Q: The target is the tRNA (5-methylaminomethyl-2-thiouridine)(34)-methyltransferase MnmD from Bacteroidota, or possibly one domain of it.

Target sequence: MKRSIITTGDGSKTISLDEWNEQYHSKHGAIQEAYHVFIKHGLYASRKNSIAILEIGFGTGLNALITLHESIKRKLHIKYTGVEAFPVSPEEVGELNYVEALEVPQLDAVFNQMHSCNWEEEICLSPDFVLKKNKLDFRDISTKGEFDLIYFDAFGARVQPELWTQAIFQKMFNALKVNGILVTYSAKGSVRRAMDAVGFTVERLPGPPGKREMLRAIKK

Starting minibinder: SEREARARRRRLFFGTRYALKHEDLEAAERLLAAIRADPDALRAFATDPEREMLLRLLERFVREGRQQ

Predicted complex (target, then binder):
Amino acid sequence: MKRSIITTGDGSKTISLDEWNEQYHSKHGAIQEAYHVFIKHGLYASRKNSIAILEIGFGTGLNALITLHESIKRKLHIKYTGVEAFPVSPEEVGELNYVEALEVPQLDAVFNQMHSCNWEEEICLSPDFVLKKNKLDFRDISTKGEFDLIYFDAFGARVQPELWTQAIFQKMFNALKVNGILVTYSAKGSVRRAMDAVGFTVERLPGPPGKREMLRAIKK
Amino acid sequence: SEREARARRRRLFFGTRYALKHEDLEAAERLLAAIRADPDALRAFATDPEREMLLRLLERFVREGRQQ
């Protein structure tokens, strides 16, 4: 999609108007994607009352925030492990206003706590939601049989191809319990083939708005 | 103002992350041009490991996209 530069009233904000549209769309697109890919086809597909989740790319904590919100509504017990190699600063996260966009003002303090809490330590964000953040390169993940669900939310395969390899998906396969699932926004053939090669049963599902498909991988 | 400059930098950072996640080459090209045209934004992308990594990925993605 080609985007035009639009001059604002003072002319000095021509590029910033386009930047504002991109930020607005990226924020709301991220929320829509999280609900479609990670909640609808991930969390709700798990069908368990106690769910251990591994997120590959903790990022802004948006998926963790939405998962917390949904876990309260559905009375789920969540053990959430977020892995990130390049943490986003708490200041940048505070400027995103995700709590406002999701209309969950009661979660503002706990969202700030997701980013201010110590790495490598478990913290109870609610009676039924435990978070642990690991500052770690995704290629160094070595857990085995610990997770029911993986949110795979790395940058795209053309951007960081080294994160969408058979070797990485072998680590994801090993980290999952039997019948565990992995969900991701990507539907690339190369990604599907890498998942197949390590033993996943791979499903192509309807994608979030703007995408035809997404992938869900099952360790049967 | 400082508030406006900070908001602009935030939009560039998170717009870049979104474009890189979804391989949006047109958005990536515009974001890279916007960053390079604004010395404060360019400096902000050079100040910590995450922002420096994002700029490096953005530059590579745009460069390789033009060759594809």

All structures and changes in binding here are computed, not measured.

What does lysine in place of Ala27 do? That alanine, in the binder's second helix, has no steady target contact.

A: Predicted binding stays about the same. The lysine hydrogen-bonds to the target's Ser26, but an exposed bond may do little better than one to water. The starting design remains the current lead.

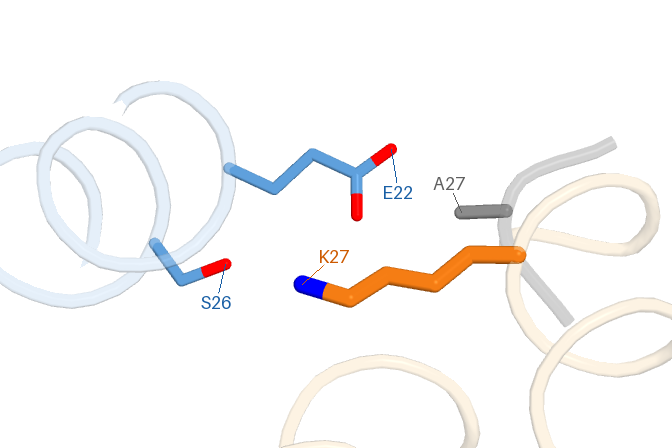
Lysine in place of Ala27 near the target's Glu22 and Ser26, with the old side chain gray, the new one orange and target residues blue. Here and below, any dashes link polar atoms that lie close in one sampled model; a bond that most other predictions lack is treated as absent in the text.

Q: And phenylalanine in place of Tyr18, which lies in the first helix against the target's Ser26 and Gly29?

A: This gives a predicted gain and becomes the current lead. The ring still touches Ser26, while the binder's Arg6 loses its salt bridge to the target's Glu95. The hydroxyl seems dispensable, though the contacts don't explain the gain.

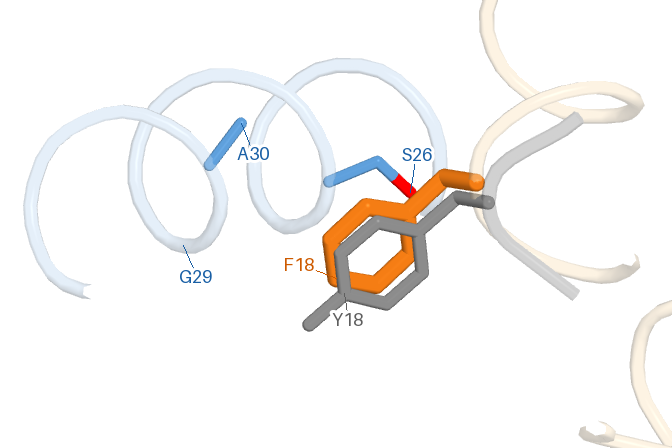
Phenylalanine in place of Tyr18, with the target's Ser26, Gly29 and Ala30.

Q: In that design, Phe14 of the first helix meets the target's Ser26, Lys27 and Tyr98. What about leucine in place of Phe14?

A: The predicted gain is large, and the mutation is kept. The binder shifts, setting the leucine against the target's Trp20, Glu92, Glu95 and Leu96. The binder's Arg10 now reaches Glu92 and its Arg11 forms a salt bridge with Glu95, while its Glu50 no longer lies near the like-charged Glu92. A smaller hydrophobic side chain probably lets the helix settle where the charges match better.

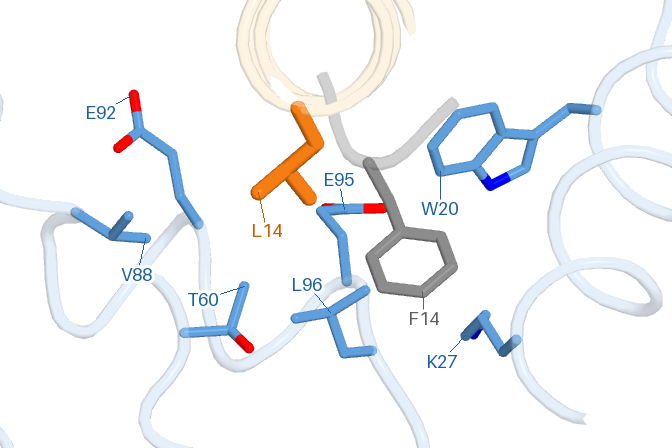
Leucine in place of Phe14, with target residues including Trp20, Glu92, Glu95 and Leu96.

Q: Arg51, in the binder's fourth helix, forms a salt bridge with the target's Glu92. How does serine in place of Arg51 fare?

A: It is predicted to impair binding severely and is dropped. Serine makes no steady contact, the pose moves, and the binder's Arg10 and Arg11 lose their hold on Glu92 and Glu95. Its Glu50 also approaches Glu92 again. The long, positive arginine likely anchors the binder on this acidic patch.

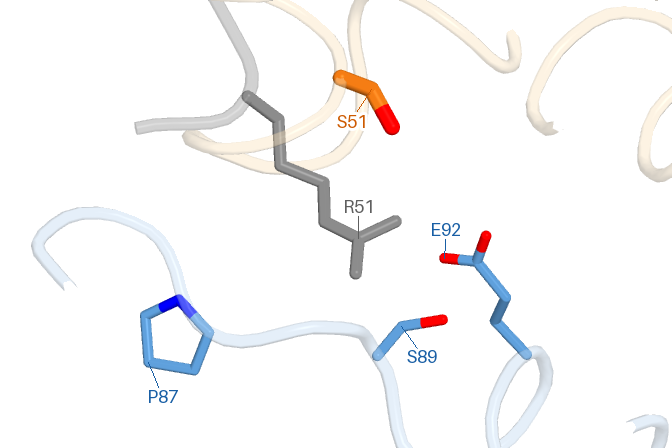
Serine in place of Arg51, with the target's Pro87, Ser89 and Glu92.

Q: What about phenylalanine in place of Leu20? This first-helix leucine rests on the target's Phe155 and Val159, with a backbone hydrogen bond to Gly156.

A: Binding is predicted to improve, making this variant the current lead. Phenylalanine keeps all those contacts, and its larger ring may cover the hydrophobic patch more fully. The gain comes even though the binder's Lys21 loses hydrogen bonds to the target's Gly156 and Tyr185.

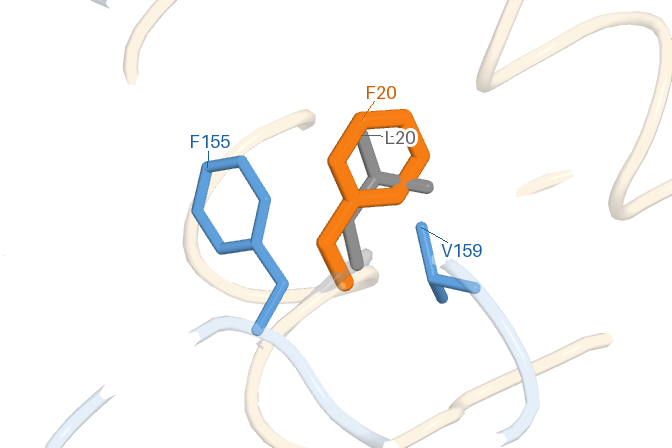
Phenylalanine in place of Leu20, with the target's Phe155 and Val159.

Q: The binder's Ala27 now just grazes the target's Trp20 and Tyr24. Does leucine in place of Ala27 matter?

A: The prediction hardly moves, so alanine stays. Leucine packs against Trp20, but the binder's Phe18 loses touch with the target's Leu96, perhaps trading one hydrophobic contact for another.

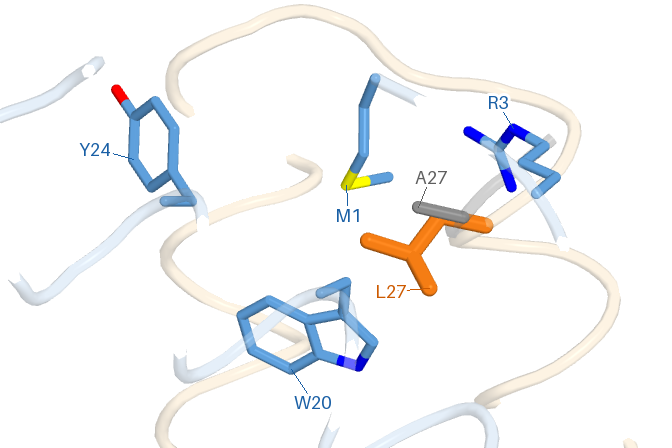
Leucine in place of Ala27, with target residues including Trp20 and Tyr24.

Q: And serine in place of Glu4, early in the first helix and without a lasting target contact?

A: There is no real predicted change, and the current lead stands. Serine makes no steady contact either, so the position seems to lie outside the interface.

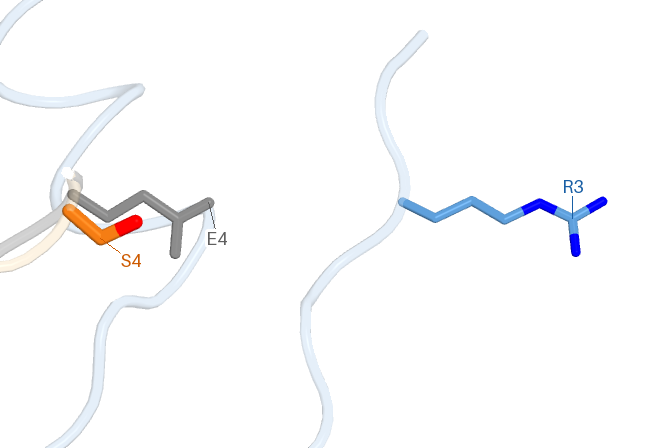
Serine in place of Glu4, with the target's Arg3.

Q: Phe61, in the fourth helix, leans on the target's Arg158 and Val159. What comes of tyrosine in place of Phe61?

A: Predicted binding holds level, and phenylalanine is retained. Tyrosine touches the same residues, suggesting that the ring supplies the contact and the hydroxyl adds little.

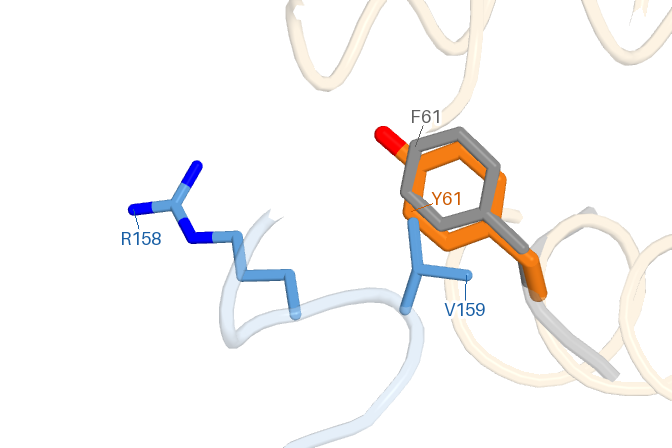
Tyrosine in place of Phe61, with the target's Arg158 and Val159.

Q: What of tyrosine in place of Phe13, which packs from the first helix onto the target's Val88 and Glu92?

A: It brings neither a predicted gain nor a loss and is not adopted. The pose shifts, the packing persists, and tyrosine hydrogen-bonds to the backbone of the target's Phe86 and Pro87. Those bonds may only repay the cost of taking the hydroxyl out of water.

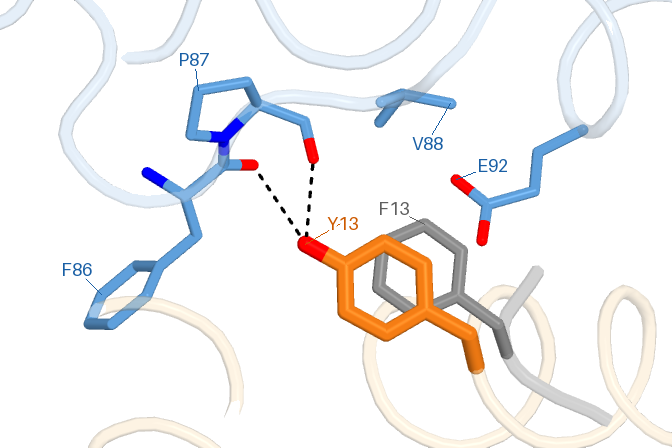
Tyrosine in place of Phe13, with the target's Phe86, Pro87, Val88 and Glu92.

Q: Lys21, near the end of the first helix, forms salt bridges with the target's Glu33 and Asp153 and touches Tyr185. What about histidine in place of Lys21?

A: The two are predicted to bind similarly, so lysine remains. Histidine gives up the salt bridges but hydrogen-bonds to Glu33 and still meets Tyr185. A polar partner for Glu33 may be enough.

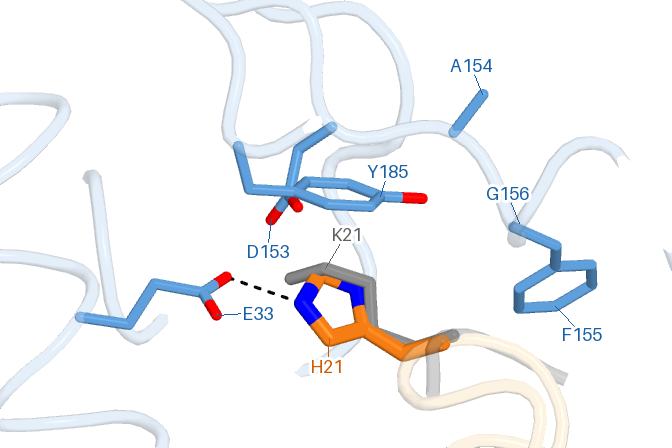
Histidine in place of Lys21, with target residues including Glu33, Asp153 and Tyr185.

Q: And aspartate in place of Glu50, a fourth-helix residue that packs against the target's Lys135 and forms a salt bridge with it?

A: Predicted binding is much the same, and the current lead is unchanged. The shorter acid loses the packing but keeps the bridge, so side-chain length seems to matter little.

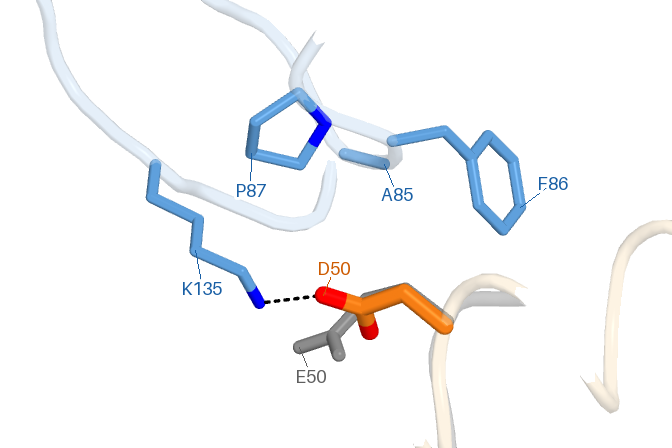
Aspartate in place of Glu50, with target residues including Lys135.

Q: Arg11, in the first helix, touches the target's Asn21 and has that salt bridge to Glu95. How does tyrosine in place of Arg11 compare?

A: It comes out about even in the predictions and is set aside. Tyrosine packs on Glu95 and hydrogen-bonds to it, apparently making up for the missing charge.

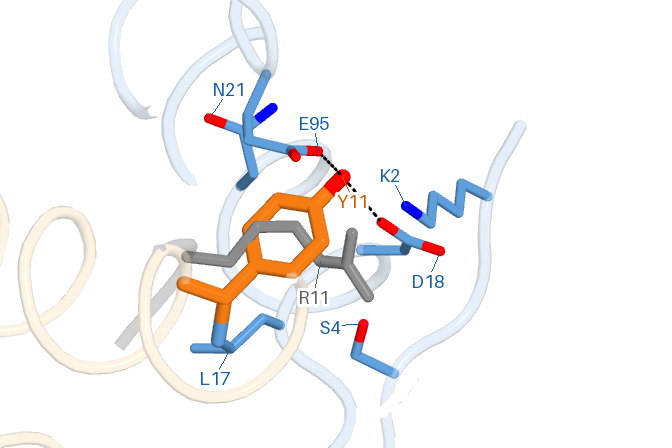
Tyrosine in place of Arg11, with target residues including Asn21 and Glu95.

Q: What about glutamine in place of Glu64, which only brushes the target's Arg158 from the fourth helix?

A: No appreciable change is predicted, so glutamate stays. Glutamine is just as marginal a contact, probably too peripheral for charge to count.

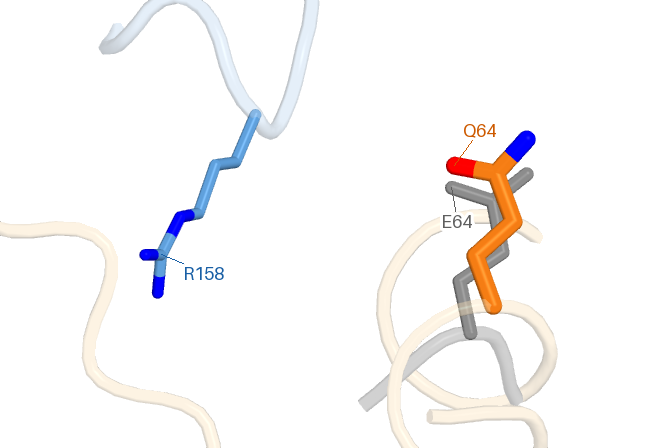
Glutamine in place of Glu64, with the target's Arg158.

Q: The binder's Phe18 now packs on the target's Tyr24, His25, Thr60 and Leu96, with a backbone hydrogen bond to Tyr24. What does arginine in place of Phe18 do?

A: Predicted binding barely differs, and phenylalanine is kept. Arginine instead lies against the target's Ser26 and hydrogen-bonds to it, while the binder's Arg11 stops packing on Glu95. The contacts don't show why so much packing can be spared.

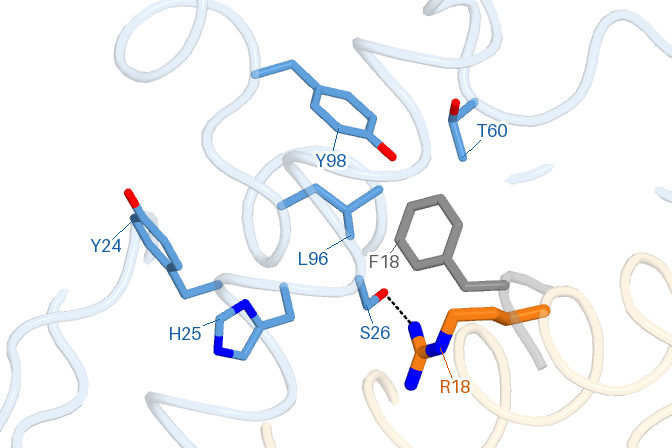
Arginine in place of Phe18, with target residues including Tyr24, His25, Ser26 and Leu96.

Q: And proline in place of Arg11, the binder's contact with the target's Asn21 and Glu95?

A: A large predicted loss follows, so the mutation is discarded. Proline scarcely reaches the target's Ile15 and Ser16. The pose shifts, and the binder's Arg10, Phe13 and Leu14 lose contact with Glu92, Val88 and Glu95, respectively. Since tyrosine is tolerated here, lost charge alone is an unlikely cause. Proline lacks a backbone NH and probably distorts the helix.

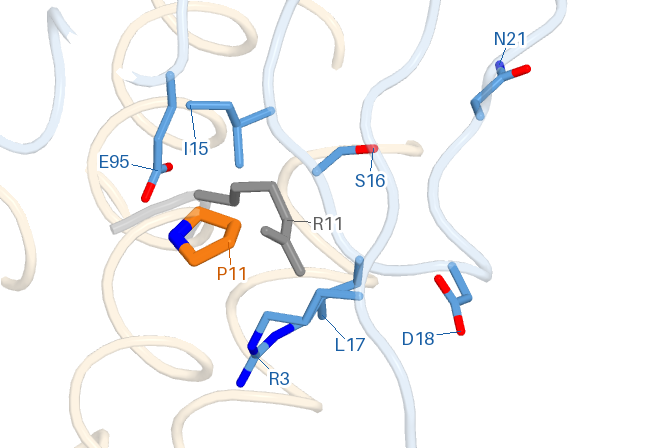
Proline in place of Arg11, with target residues including Ile15, Ser16, Asn21 and Glu95.

Q: Which design is best overall?

A: The one with leucine in place of Phe14, phenylalanine in place of Tyr18 and phenylalanine in place of Leu20. Its predicted gain over the start is large, and its interface is modelled with confidence.

Final sequence: SEREARARRRRLFLGTRFAFKHEDLEAAERLLAAIRADPDALRAFATDPEREMLLRLLERFVREGRQQ

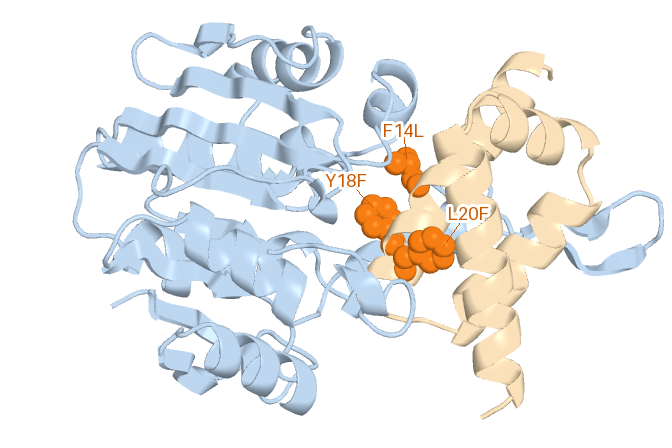
The final complex, with the target pale blue, the binder pale orange and the mutated side chains as orange spheres.

Q: What does this target want from a binder?

A: The predictions favor a binder whose first and fourth helices carry the interface. Against the target's acidic Glu92 and Glu95, they favor arginine at binder position 51, with Arg10 alongside and arginine or tyrosine at 11. They prefer leucine to phenylalanine at 14, beside the target's Leu96, and phenylalanine to leucine at 20, over its Phe155 and Val159.

Either phenylalanine or tyrosine serves at 13 and 61, lysine or histidine at 21, and either acid at 50. Position 18 does better with phenylalanine than tyrosine, yet accepts arginine. The binder's Glu23, Met53, Leu54, Leu57 and Arg60 add modelled contacts but are untested, while the mutations at 4, 27 and 64 make little difference.

The predictions argue against trimming Arg51 to serine or putting proline within the first helix, and they hint that the binder's acidic side chains are best kept away from the target's Glu92.